Mutations in an antibody Fv directed at 6-carboxy-5,6,7,8-tetrahydropterin synthase

The starting design is an antibody Fv that sits across loops and helices of 6-carboxy-5,6,7,8-tetrahydropterin synthase from Actinomycetota. All structures and outcomes described here are computed, and none has been tested experimentally.

Target sequence: MRTRVTRSVAFEAAHQLPWHPGTCRRLHGHHYRFEVTVEGPLDENGIVLDFDVLDEVVRREIVERYDHRYLNDLMDNPTAELIAGAAWKQLEAAGLQLAGLRLWETPDSSVELLP

Starting design: VH: QVQLVQSGAEVKKPGSSVKVSCKASGYSFINIAIHWVRQAPGQGLEWMGIIDFLFGSAYYNQRFKGRVTITADESTSTAYMELSSLRSEDTAVYYCARRDPETNAFAYWGQGTLVTVSS VL: DIVMTQTPLSLSVTPGQPASISCRSSQSVSLSSDNNYLHWYLQKPGQSPQLLIYKVSNRASGVPDRFSGSGSGTDFTLKISRVEAEDVGVYYCMQSLDFPFTFGQGTKLEIK

This is the structural model for those sequences.
């Protein structure tokens, strides 16, 4: 049996896709929602990772970096896929054992990254 | 400290191809993208395209589409630019460059690679 | 493509005198705010380009304060308050808002 814990956070950011032939080439914003999933064995207290600890790491590494930002300042081509990929690398560097990450660009459009 | 180190100068015949490498180092980094810019002798700078290391996704200036291939190897932190069907007007110095996230500008440039196309 | 046009294409300046270089873009290089994605580079003889000014008016690390930038929308200016011998080279403006990224033709600065 494998055990996973998931924390959801959100932020507001603007971006544009400088190659796009349509309206996405122009500046526009999204309410981004991230679901971060960590997997691991249970510790002595019967948990994989404290949700407050997970929340703190995810907010520090993702929300504080991207919230209210123009994402093209932070990365060259801020597609949902590349935003999610950058977030994955940041969370790994912060010590999380990621089992998955899902980024919602709109309420019904998402990118999911798996190991 | 961020460094971009390119492969050495090349002399090529018309109709052949060339592949220039650009190794990135000195990063405490997440999500690298490398741009390629060329400069013909006595001429200005021309943006050729970009590659991201995470997915290996490239976008090309349409002026070069069909003849240029930009690739990356994340494991070695190296980007490559290959230009095929070389002509004399492709004689140029080829630079790799990286944007700094805070400035949104090319803060880091490779030393340049001279490619001479002549018979 | 956003076309970047520099004037003049060549300058010859007596040491200690000011210099001014203009860059005009064919479209706005700003976001809907006053944030303009216009940068200046200096390429000294035999060297790679180096970042001089970013986002119109911000000096890159290590750039002397005799260099300043101004402008908005489609019209931008680089000024050197007192030209020194080490300032010789070609100056390029560049926009980083839209692909392809595009450079001005360059302005060659020489010492009289």
């Amino acid at each position: 049996m494998r055990t996973r814990v998931t924390r959801s956070v959100a932020f507001e950011a603007a971006h544009q896709l400088p190659w796009h032939p349509g309206t996405c080439r122009r500046l526009h914003g999204h309410h981004y929602r991230f679901e971060v999933t960590v997997e691991g064995p249970l510790d002595e207290n019967g948990i994989v990772l404290d949700f407050d600890v997970l929340d703190e790491v995810v907010r520090r590494e993702i929300v504080e970096r991207y919230d209210h930002r123009y994402l093209n300042d932070l990365m060259d081509n801020p597609t949902a896929e590349l935003i999610a990929g950058a977030a994955w690398k940041q969370l790994e560097a912060a010590g999380l054992q990621l089992a998955g990450l899902r980024l919602w660009e709109t309420p019904d459009s998402s990118v999911e990254l798996l190991p | 400290q961020v460094q971009l180190v390119q492969s050495g100068a090349e002399v090529k015949k018309p109709g052949s191809s060339v592949k220039v490498s650009c190794k990135a180092s000195g990063y405490s980094f997440i999500n690298i993208a490398i741009h390629w810019v060329r400069q013909a002798p006595g001429q200005g700078l021309e943006w050729m395209g970009i590659i991201d290391f995470l997915f290996g996704s490239a976008y090309y200036n349409q002026r070069f589409k069909g003849r240029v291939t930009i690739t990356a190897d994340e494991s070695t932190s190296t980007a490559y630019m290959e230009l095929s069907s070389l002509r004399s007007e492709d004689t140029a110095v080829y630079y790799c460059a990286r944007r700094d996230p805070e400035t949104n500008a090319f803060a880091y440039w490779g030393q340049g690679t001279l490619v001479t196309v002549s018979s | 493509d956003i076309v970047m046009t520099q004037t003049p294409l060549s300058l010859s300046v007596t040491p200690g005198q000011p210099a001014s270089i203009s860059c005009r873009s064919s479209q706005s290089v700003s976001l809907s705010s006053d944030n303009n994605y216009l940068h200046w580079y200096l390429q000294k003889p035999g060297q790679s380009p180096q970042l001089l000014i970013y986002k119109v008016s911000n000096r890159a690390s290590g750039v002397p304060d005799r260099f300043s930038g101004s402008g908005s929308g489609t019209d931008f200016t680089l000024k050197i308050s007192r030209v020194e011998a080490e300032d010789v080279g070609v100056y390029y403006c560049m926009q980083s808002l839209d692909f392809p990224f595009t450079f001005g033709q360059g302005t060659k600065l020489e010492i009289k």

Binder residues carry the prefix H: or L: for the heavy or light chain, and target residues carry none. Numbering is sequential along each chain and follows no antibody convention.

The heavy chain gathers H:A33, H:H35, H:I50 and H:R99 around the loop residue D76, while CDR-H2 rests on the helix bearing E81, L82 and G85. Both chains meet D73, through H:N104, L:Y37 and L:K55, and CDR-L3 reaches P18, W19 and R25. Each step is made on the current lead, initially this design, and compared with it.

1. H:N31F+H:H35R+H:D52L+H:F55V alters CDR-H1 and CDR-H2. H:N31 grazes M75 and A86, H:H35 hydrogen-bonds to D76, H:D52 lies against L82, and H:F55 covers E81 and L82. The predicted outcome is a greatly destabilized complex, and the set is dropped. The variant cannot be placed reliably. Arginine may be too long for the histidine's site and valine too small to cover the helix, but neither effect is isolated.

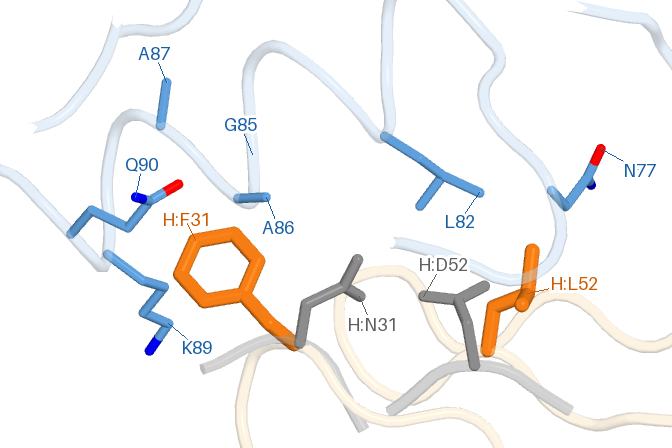
H:N31F and H:D52L are laid onto the earlier pose near L82, G85 and A86, with old side chains gray, new ones orange and target residues blue. Each close-up shows one of several predicted models, with close polar atoms joined by dashes; the text counts only contacts that most of the models share.

2. In H:D52L+H:L54F+H:R99F+L:D98I, the first two positions touch L82 and G85, respectively. H:R99 in CDR-H3 forms a salt bridge with D76 and hydrogen-bonds to the backbone of N72 and M75, while L:D98 pairs with R25. The combination makes predicted binding much weaker and is discarded. No dependable pose emerges, plausibly because hydrophobic replacements leave charged target residues without their partners.

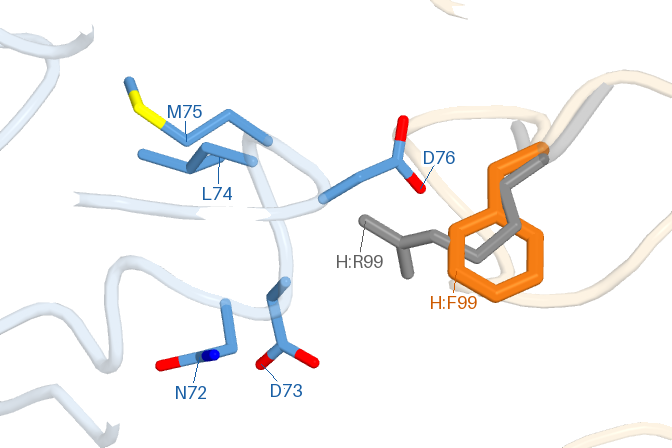
H:R99F is superimposed on the earlier pose beside N72, M75 and D76.

3. H:A33D+H:I50V+H:R99Y+H:E102Y replaces the alanine, isoleucine and arginine around D76, along with a glutamate that brushes D73. It severely weakens modelled binding and is not kept. The variant's position is uncertain, but adding a carboxylate beside D76 while removing a positive charge would be expected to repel the target.

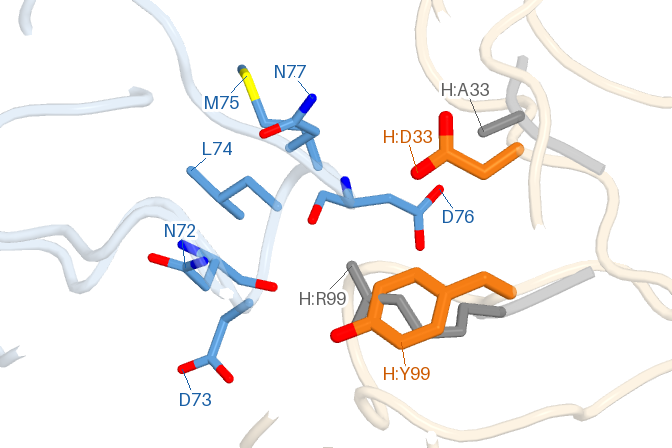
H:R99Y and H:A33D are overlaid on the earlier pose along the stretch from N72 to N77.

4. H:I32F enlarges a CDR-H1 residue that has no persistent target contact. The prediction flags it as probably looser than the current lead, which stays in place. The ring might disturb the loop in this sequence context, although without a trustworthy pose the contacts offer no explanation.

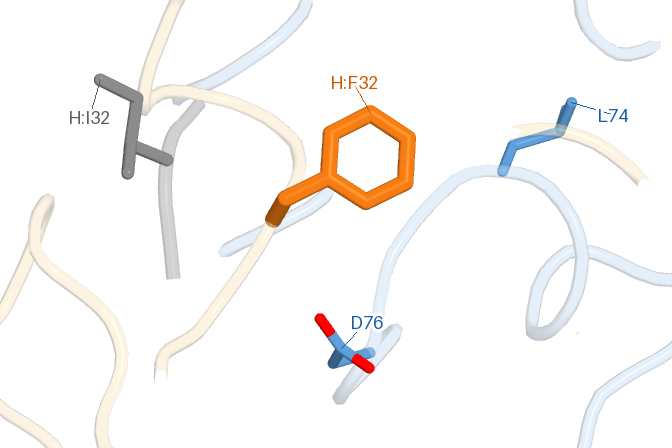
H:I32F is shown with L74 and D76.

5. H:L54I moves the branch point of the CDR-H2 side chain resting on G85. With this mutation, the target is predicted to find the binder a tighter partner, and the variant becomes the current lead. Isoleucine keeps G85 and adds K89, while H:P101 loses its packing against L74. Glycine leaves the helix surface exposed, and the β-branched shape may fit that surface better.

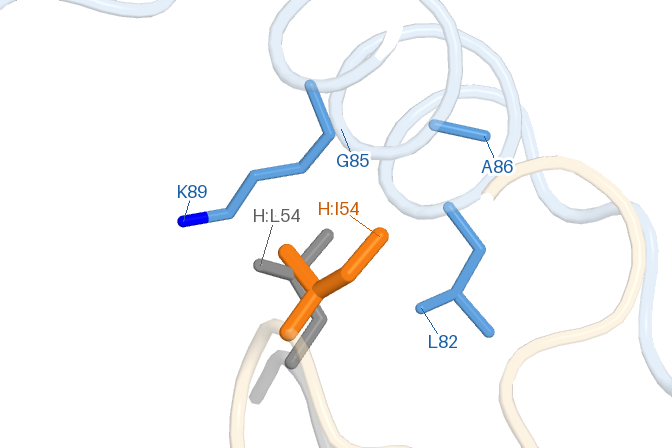
H:L54I is shown with L82, G85, A86 and K89.

6. H:N31K+H:I54N+H:Y59V+H:P101K spans all three heavy-chain CDRs. H:N31 has no regular partner, H:I54 meets G85 and K89, H:Y59 lies against W19, and H:P101 skims D73 and L74. Compared with the current lead, the variant shows a large loss of predicted affinity and is set aside. It has no well-defined pose. Lost hydrophobic packing could contribute, as could placing lysines near a surface that includes R65, R69 and K89.

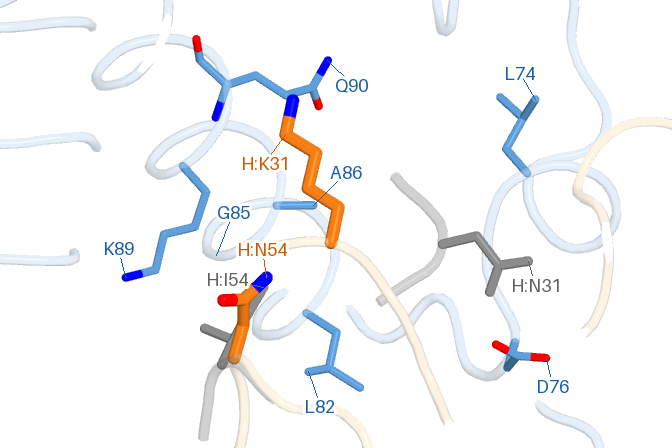
H:I54N and H:N31K are laid onto the earlier pose near L74, G85, A86 and K89.

7. L:F99W enlarges the CDR-L3 ring that lies against P18 and W19, at a residue whose backbone hydrogen-bonds to that of P18. The computed outcome is a more stable complex, and the mutation joins H:L54I in the current lead. Tryptophan still touches P18 and W19 and now reaches N77, with a backbone hydrogen bond to R25 replacing the one to P18. Elsewhere, H:R99 gains a bond to the D73 backbone and H:P101 regains L74, while L:L97 loses a backbone hydrogen bond to Q16. The broader indole probably helps by spanning two target loops.

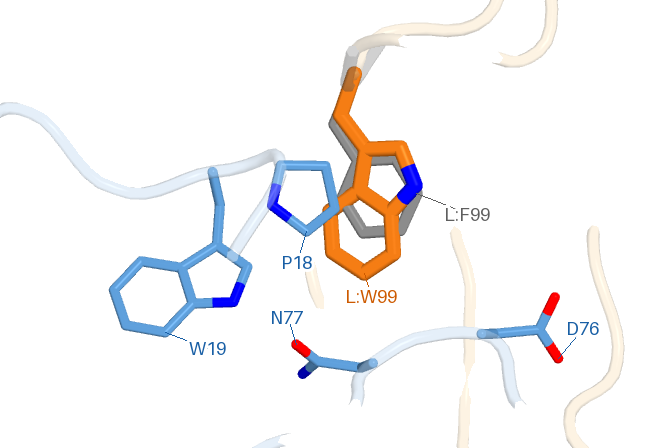
L:F99W is shown among P18, W19, D76 and N77.

8. H:I50K puts a positive charge in place of the CDR-H2 isoleucine that abuts D76. It makes predicted binding far weaker, so isoleucine stays. The complex cannot be modelled with confidence. Although lysine could in principle pair with aspartate, D76 is already served by H:H35 and H:R99, and another partly buried charge may crowd the site while sacrificing nonpolar packing.

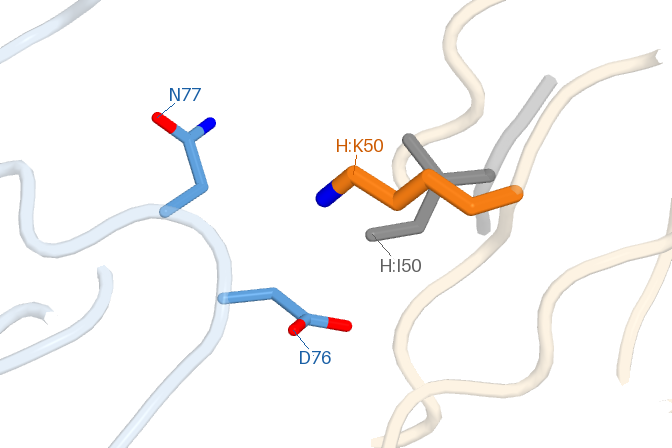
H:I50K is shown beside D76 and N77.

9. H:D52E+H:I54V+L:D98G+L:W99S alters two separate patches. H:D52 touches L82, and H:I54 now lies on G85 and A86. L:D98 pairs with R25, and L:W99 covers P18, W19 and N77. The set sharply weakens computed binding and is rejected. No reliable pose is found. Removing both the charge and the ring from CDR-L3 is a likely cause, although the heavy-chain mutations may also contribute.

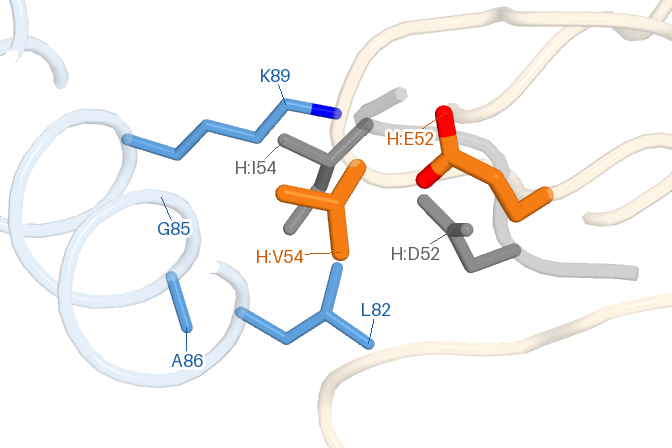
H:I54V and H:D52E are shown with L82, G85, A86 and K89.

10. L:A60F adds a ring at a CDR-L2 position with no lasting target contact. The prediction marks it as probably indistinguishable from the current lead, and it is not carried forward. Phenylalanine also finds no partner, presumably because it lies too far from the target.

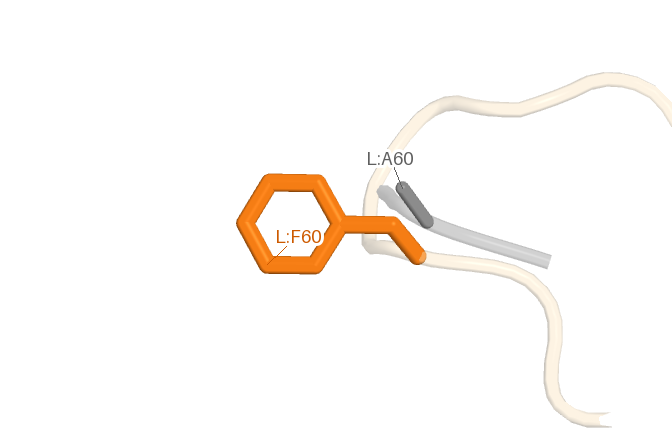
L:A60F is shown with no target residue close enough to draw.

11. L:W99M exchanges the indole against P18, W19 and N77 for a flexible thioether. The target is expected to find this binder a much looser partner, so tryptophan is retained. Methionine touches P18 and W19 and restores the backbone bond to P18, but loses N77 and the bond to R25. The contacts of H:I54 with A86, H:R99 with D73 and H:P101 with L74 also lapse, while H:E102 gains a backbone bond to D73. Since neither methionine nor phenylalanine reaches N77, the breadth of the side chain seems to matter beyond its hydrophobicity.

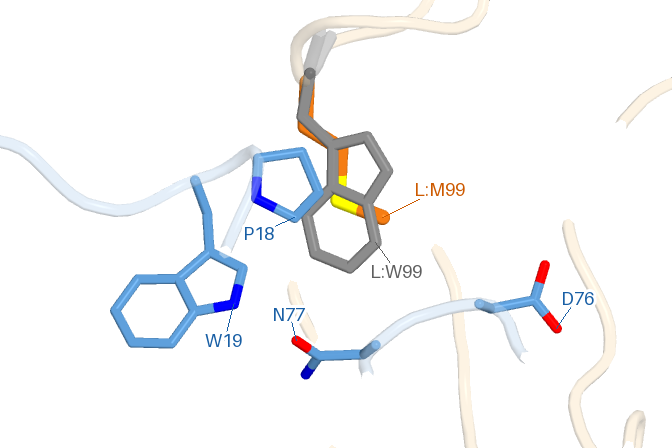
L:W99M is shown among P18, W19, D76 and N77.

12. H:F29L+H:I32F+H:P101E+L:D98E changes two CDR-H1 residues without stable target contacts, the CDR-H3 proline against L74, and the aspartate paired with R25. Relative to the current lead, the variant shows a gain in predicted affinity, and all four mutations are carried forward. H:E101 forms a salt bridge with R69 while keeping L74, which H:F32 now also touches. L:E98 keeps the salt bridge and lies along R25, whereas H:L29 stays out of contact. H:F55 extends to G85, and the bonds from H:R99 to D73 and from L:W99 to R25 disappear. The new charge pair and added packing plausibly explain the gain, but no single mutation can be credited. H:I32F is unfavorable alone in step 4, so either its effect depends on context or the other mutations outweigh it.

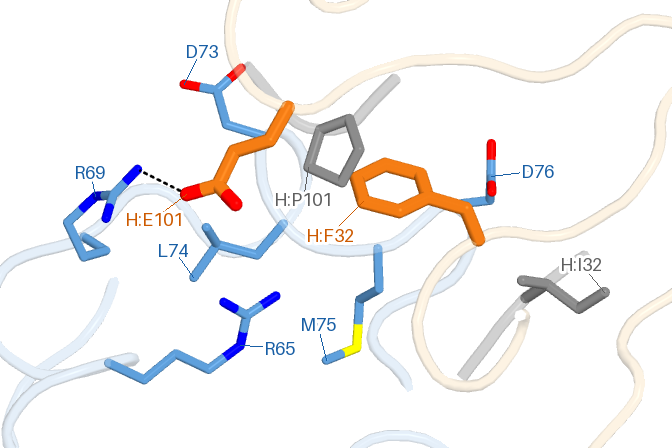
H:P101E and H:I32F are shown near R65, R69, D73 and L74.

13. H:S28T adds a methyl group to a CDR-H1 serine that does not steadily engage the target. The predicted stability of the complex is essentially unchanged, and serine stays. Threonine likewise makes no sustained contact, which probably accounts for the neutral result.

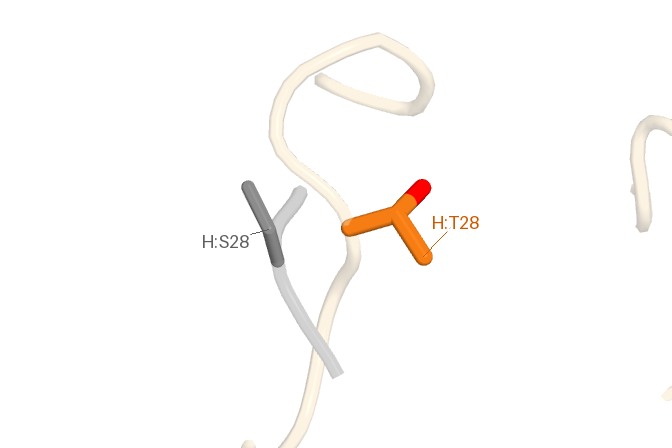
H:S28T is shown with no target residue within drawing distance.

14. H:N31T+H:F55Y+H:E101S+H:N104Y introduces a hydroxyl group at each position. H:N31 only brushes the target, including L74 and M75, and H:F55 covers E81, L82 and G85. H:E101 engages R69 and L74, and H:N104 hydrogen-bonds to D73 and the N72 backbone. The set makes modelled binding weaker and is not adopted. H:T31, H:Y55 and H:R99 gain hydrogen bonds to the backbones of L74, E81 and D73, respectively. However, H:S101 merely grazes D73, H:Y104 leans on it without the former hydrogen bonds, and D73 loses its salt bridge with L:K55 and its packing with L:Y37. The new bonds apparently fail to repay the losses at R69 and D73.

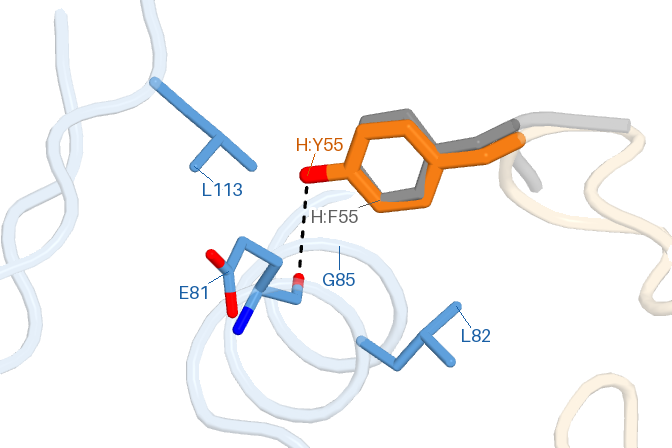
H:F55Y is shown with E81, L82, G85 and L113.

15. H:R99Y replaces only the arginine that pairs with D76 and hydrogen-bonds to the N72 backbone. It greatly weakens predicted binding, and the current lead stands. The variant has no credible placement. Every aromatic replacement here, including those in steps 2 and 3, accompanies a large loss, which suggests that bulk cannot substitute for the guanidinium's charge and hydrogen bonding.

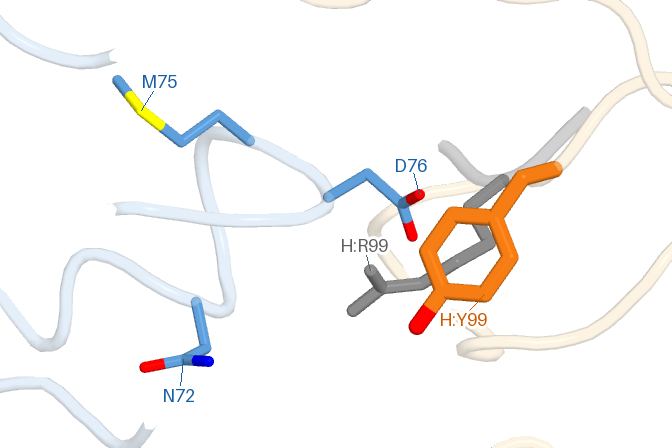
H:R99Y is shown beside N72, M75 and D76.

The best design overall comes from step 12 and carries H:F29L+H:I32F+H:L54I+H:P101E+L:D98E+L:F99W. It is predicted to bind far better than the starting design, although its interface is modelled with only moderate confidence.

Final design: VH: QVQLVQSGAEVKKPGSSVKVSCKASGYSLINFAIHWVRQAPGQGLEWMGIIDFIFGSAYYNQRFKGRVTITADESTSTAYMELSSLRSEDTAVYYCARRDEETNAFAYWGQGTLVTVSS VL: DIVMTQTPLSLSVTPGQPASISCRSSQSVSLSSDNNYLHWYLQKPGQSPQLLIYKVSNRASGVPDRFSGSGSGTDFTLKISRVEAEDVGVYYCMQSLEWPFTFGQGTKLEIK

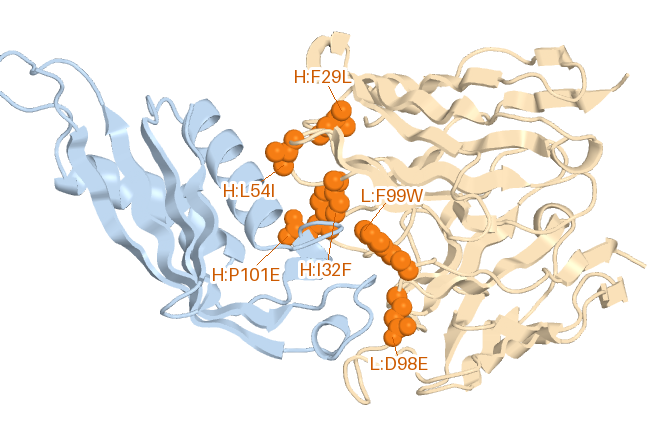
The final complex is shown with the target pale blue, the binder pale orange and the side chains that differ from the start as orange spheres.

The predictions favor a binder that surrounds D76 with arginine at H:99 and a nonpolar residue such as isoleucine at H:50. They also favor tryptophan at L:99, spanning P18, W19 and N77, and isoleucine over leucine at H:54, against the helix at G85. Single mutations support each of these choices. Evidence from combinations is less direct, but points to a small H:A33 and a hydrogen-bonding H:H35 beside D76, acidic residues at H:101 and L:98 facing R69 and R25, phenylalanine at H:55, and an intact polar network linking H:N104, L:Y37 and L:K55 to D73. The predictions disfavor extra charges crowded around D76, an aromatic ring at H:99, a smaller side chain at L:99, and trading salt bridges for backbone hydrogen bonds. Mutations at H:28 and L:60, outside the interface, bring no predicted benefit.